Reading an antibody interface on a barstar domain

An arginine stands on a helix of our target, about one turn from an aspartate. Its side chain offers two kinds of chemistry: a hydrocarbon stem and a positively charged tip. The target is a barstar (barnase inhibitor) domain-containing protein from Actinomycetes, and our binder is an antibody Fv.

Here is the target sequence: MSAGKEAADKAFARGAYPHLLDGARTVDKDSTLDAIAEALSFPDYFGKNLDALYDCLTDLSWLPPGEHVLIWAGSSGLRERDPKAYLAVRSVLSDAQRALGPSGDRTDSRRLTVVLPD

And here is the starting design: VH: EVQLVQSGAEVKKPGESLKISCKGSGYTFTSHYIGWVRQMPGKGLEWMGDIRPRPSRTTYSEKFKVQVTISADKSISTAYLQWSSLKASDTAMYYCARADYDDDGRFGNGFAYWGQGTLVTVSS VL: DIVMTQTPLSLSVTPGQPASISCRSSQSLVDNLGIIGLHWYLQKPGQSPQLLIYKGSNRASGVPDRFSGSGSGTDFTLKISRVEAEDVGVYYCSQNYTLYRTFGQGTKVEIK

The two are predicted to dock like this:
Amino acid sequence: MSAGKEAADKAFARGAYPHLLDGARTVDKDSTLDAIAEALSFPDYFGKNLDALYDCLTDLSWLPPGEHVLIWAGSSGLRERDPKAYLAVRSVLSDAQRALGPSGDRTDSRRLTVVLPD
Amino acid sequence: EVQLVQSGAEVKKPGESLKISCKGSGYTFTSHYIGWVRQMPGKGLEWMGDIRPRPSRTTYSEKFKVQVTISADKSISTAYLQWSSLKASDTAMYYCARADYDDDGRFGNGFAYWGQGTLVTVSS
Amino acid sequence: DIVMTQTPLSLSVTPGQPASISCRSSQSLVDNLGIIGLHWYLQKPGQSPQLLIYKGSNRASGVPDRFSGSGSGTDFTLKISRVEAEDVGVYYCSQNYTLYRTFGQGTKVEIK
């Protein structure tokens, strides 16, 4: 059982919504933005840049209320191939995770949790 | 080019109200946090709070939460800092700043862009 | 709030010599993704602050490579390998590990 599958099962067991981000697809900034957009079902207006990424990650209004868990299996592939993009995307993910709710307890809100299972 | 232009210096008396402004240009105003930072004469920097204009999400420092109101007008790309009743201890320089990611993530949600400051002097 | 403590509060440096500024936080600033929520700013005399270092060690655009940031956990350092006259001013560390950003007290750097 992969670390990504295990993380997804844990999220599901606690009533969260798991979203798998396949590291095999994340090979540069553009492909990583595309893969995140697919994993979280970003709307067609997504501008495919880091500011647009942050905006969508801190919105999530098109998804059900609750905790959404983005599981980036194999993220080290991007770190090795494009370390600048890796730092940038990881920083946006961190900031978005933090921004969605000071308490994280509201039942009608969305919360983002990012997991790097490797 | 990203710019933050603040309203001009103010000389006020205790008890008066005041609303100072920070106009953003060269970027998508609604997608970024604008923070307000106080600097009392000869003192360091103090974060007061920030706003993300869409949806309007405001976070306040506990110290300033009941002392000021932070708001924005999306139609003119402007953030505001407002007092209902100034005190002499409100005499300070006030900066607005924008947290940002450029295309390469080089600023990592640090305050990369700063306004020129608005000096507020409150004296009887 | 996370308390940020800078040392020294004042530093007098001969041009061309190194300088080092310490920043300590009241709790770890490293999140579950390994991202450091610590930034460094310089305020030159009569100017607005400017971002020097973000996320612990990354230089902002246009910042000379004589500036470097290091550290993790609760202990962080800003180093200037060769101080120049244009580097005078007050240096601040700041955290946004939480939404409630806080600044250190500042370190005034002067040329002697």

Every structure and binding outcome we discuss is computed, not measured. H: and L: mark the antibody's heavy and light chains, and residues without a prefix belong to the target. Numbering runs sequentially along each chain. Each variant is built on the best design so far, the baseline, and compared with it.

1. We begin in CDR-L1 with L:Gly37 to Leu. The glycine has no consistent contact with the target. The predicted consequence is that binding improves, and this becomes the baseline. The leucine rests against Arg98, probably giving that arginine's stem a nonpolar surface that glycine cannot supply. Contacts shift elsewhere too, including a new hydrogen bond from H:Tyr33 to Tyr54.

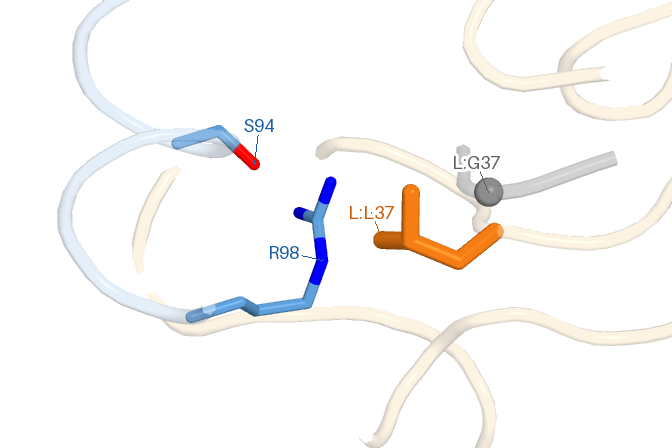
L:Gly37 to Leu beside Ser94 and Arg98, with the old residue gray, the new one orange and the target's residues blue. In every panel, a dashed line is a polar contact in that particular model; only those that persist from model to model count as bonds in the text.

2. In CDR-H1 we take H:Ser31 to Ile, where the serine only grazes Asp55. The computed change in binding is a decrease, so serine stays. Isoleucine lies against Asp51 and Asp55, while the hydrogen bond from H:Tyr33 to Tyr54 disappears. Covering carboxylates with hydrocarbon may cost more than the packing returns.

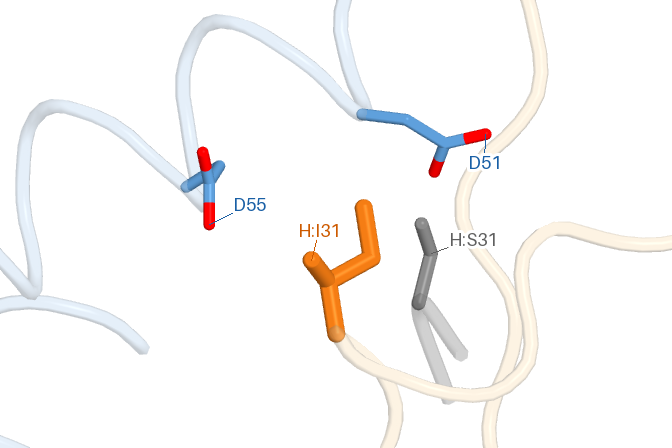
H:Ser31 to Ile, with target Asp51 and Asp55.

3. Next is L:Ile35 to Thr, at a CDR-L1 position that leans on Arg90. The model returns essentially unaltered binding, and we keep isoleucine. Threonine hydrogen-bonds to Arg90 and Ser94, but those bonds may merely repay the cost of taking polar groups out of water.

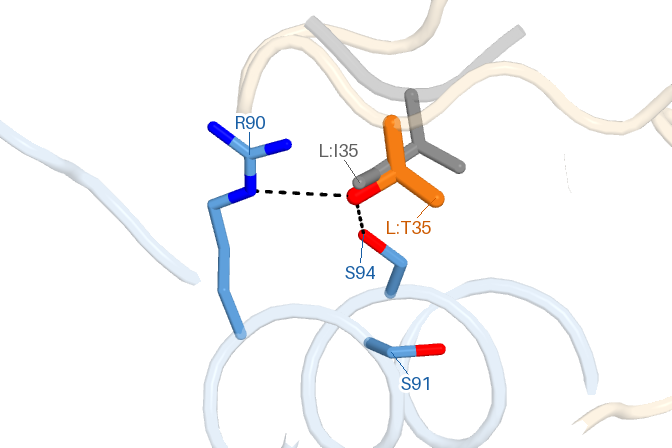
L:Ile35 to Thr, with target Arg90, Ser91 and Ser94.

4. Consider L:Asn96 to Asp in CDR-L3, where the asparagine has a backbone hydrogen bond to Arg98. Carrying this edit, the binder is expected to attach about as firmly, and the baseline stands. Aspartate keeps that bond and adds a salt bridge to Arg98. Water may screen the attraction enough to leave little net gain.

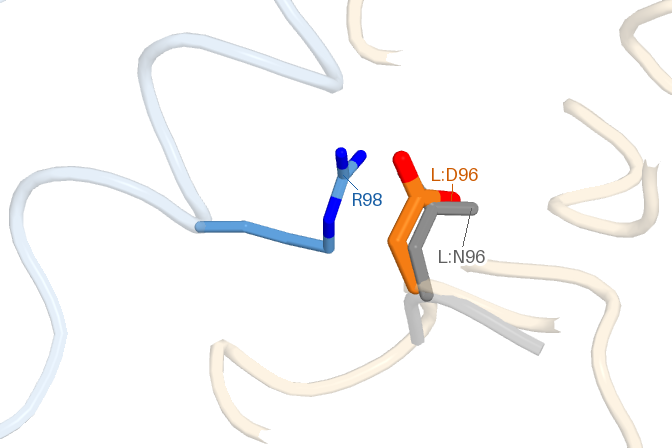
L:Asn96 to Asp, with target Arg98.

5. Now we take L:Asp31 to Asn, replacing a CDR-L1 residue that hydrogen-bonds to Ser94. Swapped into the baseline, it severely impairs predicted binding and is dropped. The model finds no reliable placement for the antibody, so we cannot read new contacts. Since the two side chains are similar in size, the charge or the second accepting oxygen seems important.

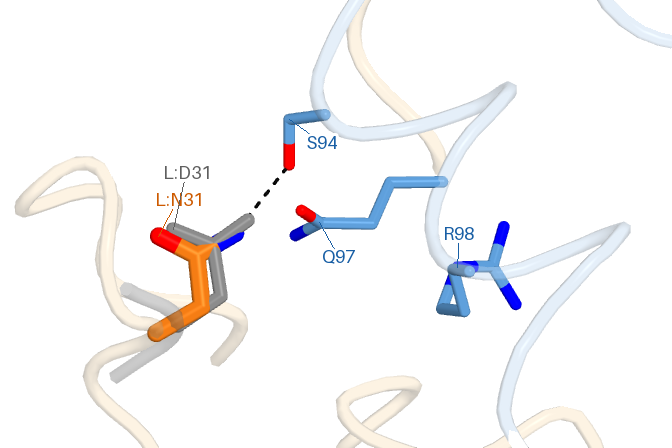
L:Asp31 to Asn, with target Ser94, Gln97 and Arg98.

6. In CDR-H3, H:Asn109 to Ile replaces a hydrogen-bond partner of Asp95. The prediction is that binding holds, and asparagine remains. Isoleucine makes no lasting target contact, which suggests that the original bond contributes little in this setting.

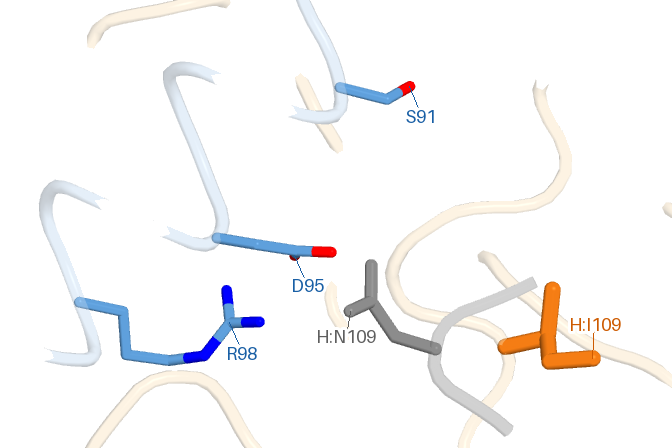
H:Asn109 to Ile, with target Ser91, Asp95 and Arg98.

7. Back in CDR-L1 comes L:Asn32 to Ile. The asparagine hydrogen-bonds to Gln97 and to the backbone of Val114. Computed binding falls steeply, and we leave the edit behind. No trustworthy complex emerges, but an isoleucine side chain can make neither bond, so the amide probably helps locate this loop.

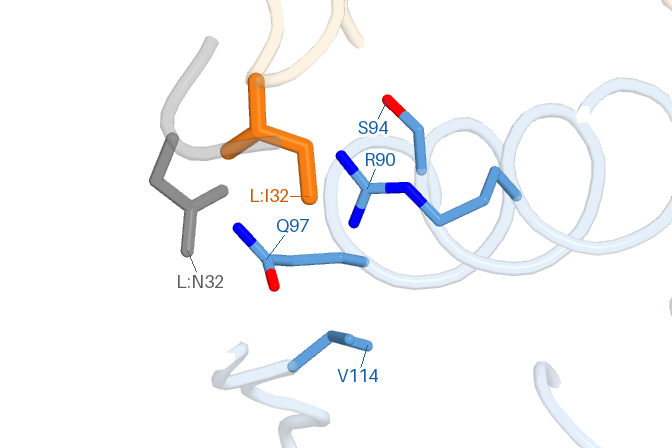
L:Asn32 to Ile, with target Arg90, Ser94, Gln97 and Val114.

8. What about H:His32 to Tyr? This CDR-H1 histidine just brushes Asp51. The model reports greatly impaired binding, so histidine stays. The variant's docking is uncertain, and such a faint original contact does not explain the loss. Perhaps the larger ring disturbs the loop.

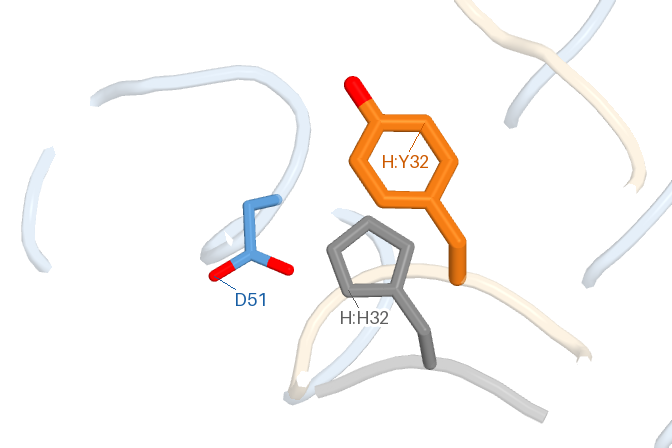
H:His32 to Tyr, with target Asp51.

9. This variant pairs H:Asp103 to Ser with L:Leu37 to Gly. The aspartate, in CDR-H3, lies against Leu50, and the leucine against Arg98. With both edits, the binder is predicted to attach with similar firmness, leaving the baseline in place. Serine makes a backbone hydrogen bond to Lys29, glycine loses Arg98, and L:Lys55 gains a salt bridge to Asp95. These gains may offset the missing leucine, though the serine is not tested alone.

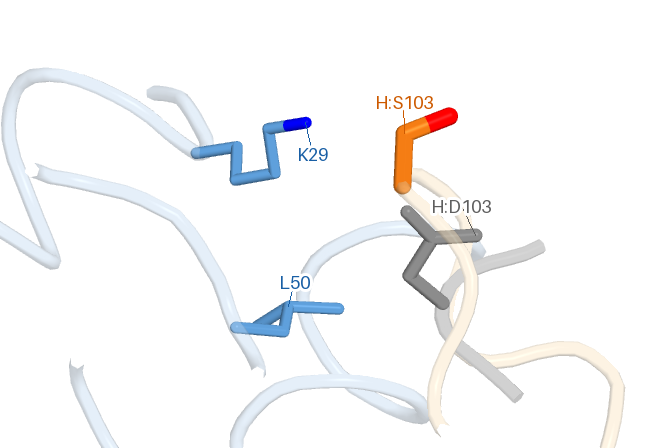
H:Asp103 to Ser, with target Lys29 and Leu50.

10. Here we combine H:Asp103 to Asn, L:Leu37 to Val and L:Asn96 to Asp. The first old residue touches Leu50, and the other two meet Arg98. Placed in the baseline, the trio scarcely alters modelled binding and is not retained. Valine still contacts Arg98, the new aspartate only skims it, and the new asparagine has no regular partner. A smaller nonpolar side chain may suffice beside Arg98, at least in this combination.

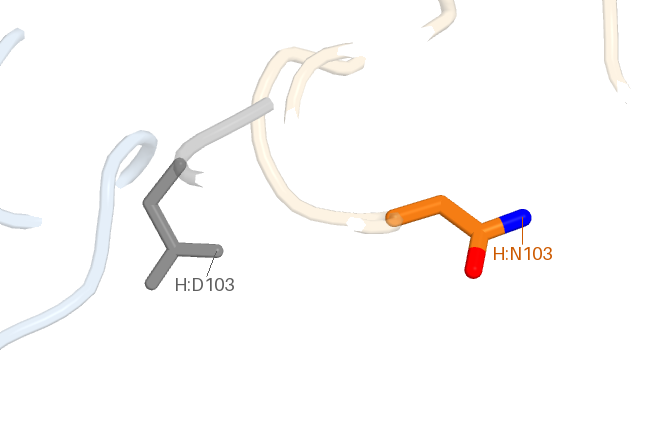
H:Asp103 to Asn, with the old binder laid onto the new pose and no target residue near enough to draw.

11. We turn to L:Leu33 to Lys. This CDR-L1 leucine nestles among Arg90, Leu93, Ser94, Val114 and Leu116. The predicted consequence is much worse binding, and leucine stays. There is no dependable structure to inspect, but lysine would bring a positive charge into a largely hydrophobic patch beside an arginine, which is likely to be costly.

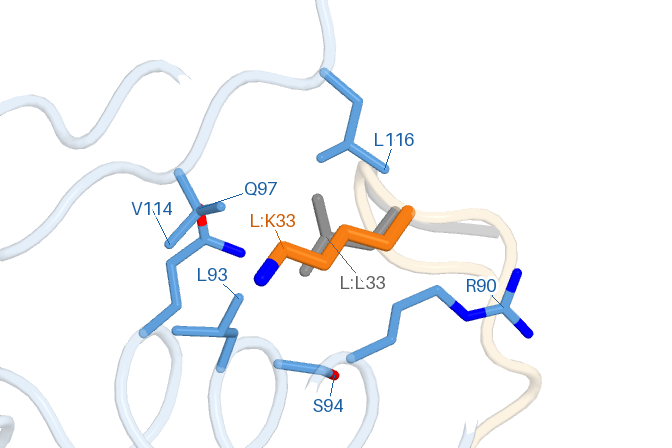
L:Leu33 to Lys, laid onto the earlier design's pose, with target Arg90, Leu93, Ser94, Gln97, Val114 and Leu116.

12. Now L:Asp31 to Asn comes with L:Leu37 to Gly, replacing partners of Ser94 and Arg98 respectively. The computed change in binding is a large decrease, and neither edit is kept. The model cannot place this antibody with confidence. Variant 5 suggests that the asparagine alone could account for the loss.

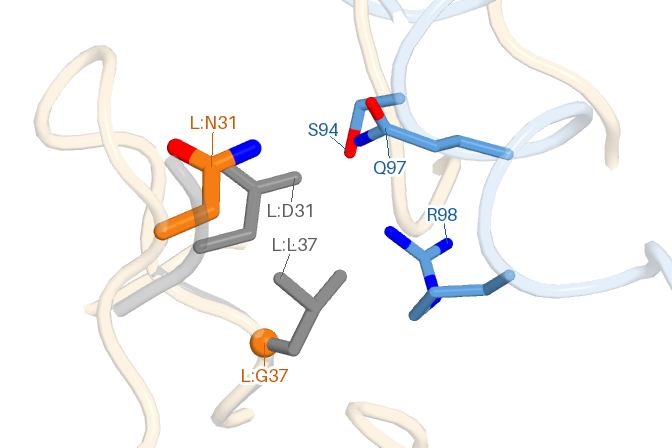
L:Asp31 to Asn and L:Leu37 to Gly, laid onto the earlier design's pose, with target Ser94, Gln97 and Arg98.

13. Take H:Ser31 to Ile, L:Leu37 to Asp and L:Leu99 to Val together. The serine grazes Asp55, L:Leu37 rests on Arg98, and L:Leu99 in CDR-L3 lightly touches Arg98 and Ala99. The model returns improved binding, so all three enter the baseline. Aspartate forms a salt bridge with Arg98, although it sits near the similarly charged Asp95. Valine settles against Arg98, and isoleucine just reaches Asp51 and Asp55. Better engagement of Arg98 is a plausible reason, but no single edit earns the credit. Recall that the isoleucine alone is unfavorable in variant 2.

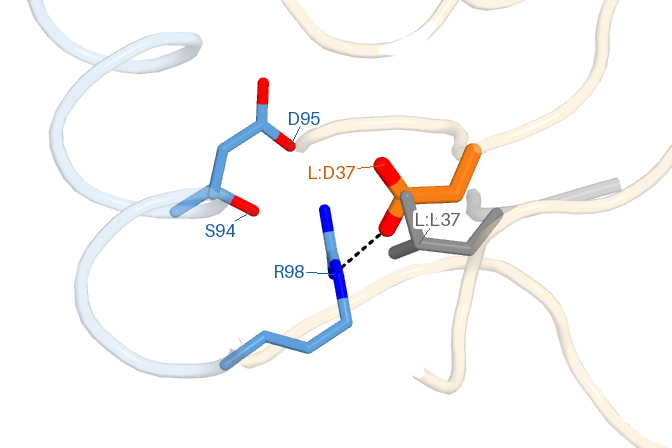
L:Leu37 to Asp, with target Ser94, Asp95 and Arg98.

14. In CDR-H3 we pair H:Tyr101 to Asn with H:Phe107 to Gln. The tyrosine contacts Leu50, Asp51, Tyr54, Val92 and Asp95, with a backbone hydrogen bond to Asp51 and another hydrogen bond to Asp95. The phenylalanine touches Ala88. Carrying both edits, the binder is expected to attach more firmly, and this becomes the baseline. Yet asparagine hardly reaches Asp51, and glutamine has no persistent contact. The contacts do not explain the gain, and we cannot separate the two edits.

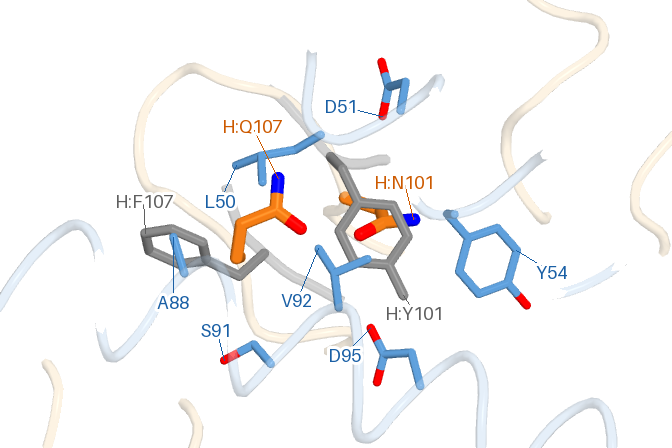
H:Tyr101 to Asn and H:Phe107 to Gln, with target Leu50, Asp51, Tyr54, Ala88, Ser91, Val92 and Asp95.

15. Next, L:Asp37 to Leu replaces a salt-bridge partner of Arg98. Swapped into the baseline, it boosts predicted binding and is carried forward. Leucine again lies against Arg98, and H:Asn109 gains a hydrogen bond to that arginine. Packing seems to serve better here than charge pairing, perhaps because aspartate is costly to strip of water. That also cautions us against crediting the aspartate in variant 13.

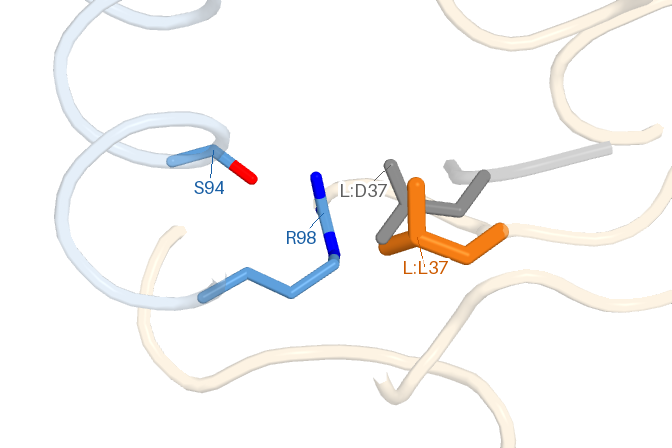
L:Asp37 to Leu, with target Ser94 and Arg98.

16. In CDR-H2 we take H:Arg54 to Lys, where the arginine forms a salt bridge with Asp55. The prediction is that binding holds, and we keep arginine. Lysine preserves the charge but makes no stable contact, so this bridge appears dispensable, possibly because H:Arg52 also pairs with Asp55.

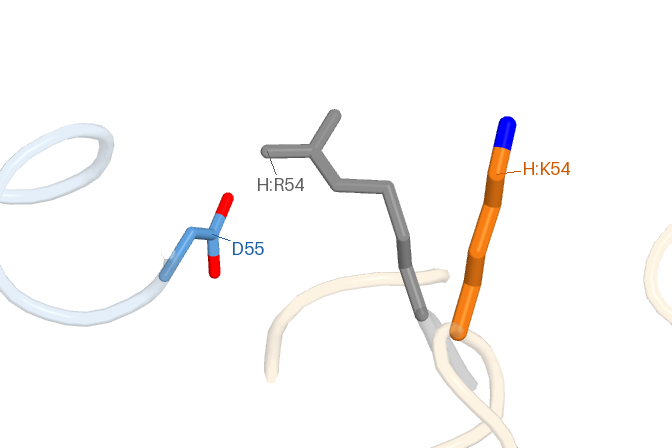
H:Arg54 to Lys, with target Asp55.

The best design overall is variant 15: VH: EVQLVQSGAEVKKPGESLKISCKGSGYTFTIHYIGWVRQMPGKGLEWMGDIRPRPSRTTYSEKFKVQVTISADKSISTAYLQWSSLKASDTAMYYCARADNDDDGRQGNGFAYWGQGTLVTVSS VL: DIVMTQTPLSLSVTPGQPASISCRSSQSLVDNLGIILLHWYLQKPGQSPQLLIYKGSNRASGVPDRFSGSGSGTDFTLKISRVEAEDVGVYYCSQNYTVYRTFGQGTKVEIK

Relative to the start, it carries H:Ser31 to Ile, H:Tyr101 to Asn, H:Phe107 to Gln, L:Gly37 to Leu and L:Leu99 to Val. Its predicted binding is far better, and its interface is modelled with confidence.

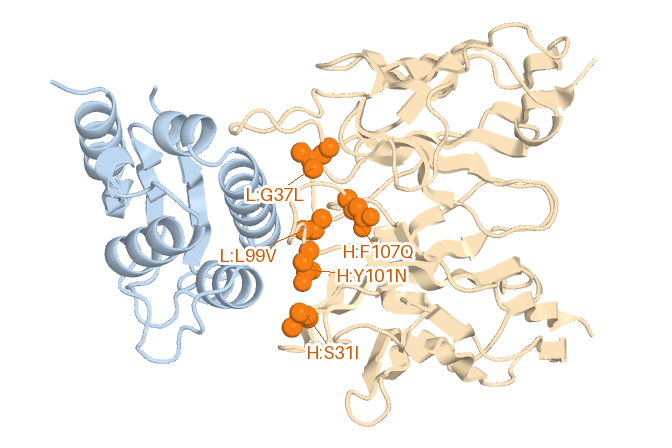
The whole final complex, with the target pale blue, the binder pale orange and the side chains that differ from the start as orange spheres.

So what does this target want? The predictions favor an interface carried by CDR-L1: the carboxylate of L:Asp31 at Ser94, the amide of L:Asn32 at Gln97 and the Val114 backbone, and hydrophobic L:Leu33 among Leu93, Val114 and Leu116. Against Arg98, they prefer nonpolar L:Leu37 to either glycine or aspartate in single-edit comparisons.

On the heavy chain, H:Tyr33 and H:Arg52 meet Tyr54 and Asp55, though no variant tests them. The predictions favor keeping H:His32, and they prefer the polar pair H:Asn101 and H:Gln107 to the original aromatics. They argue against neutralizing L:Asp31, making L:Asn32 hydrophobic, putting a positive charge in place of L:Leu33 or enlarging H:His32 to tyrosine. And they give us no reason to assume that an extra hydrogen bond or salt bridge makes a better design.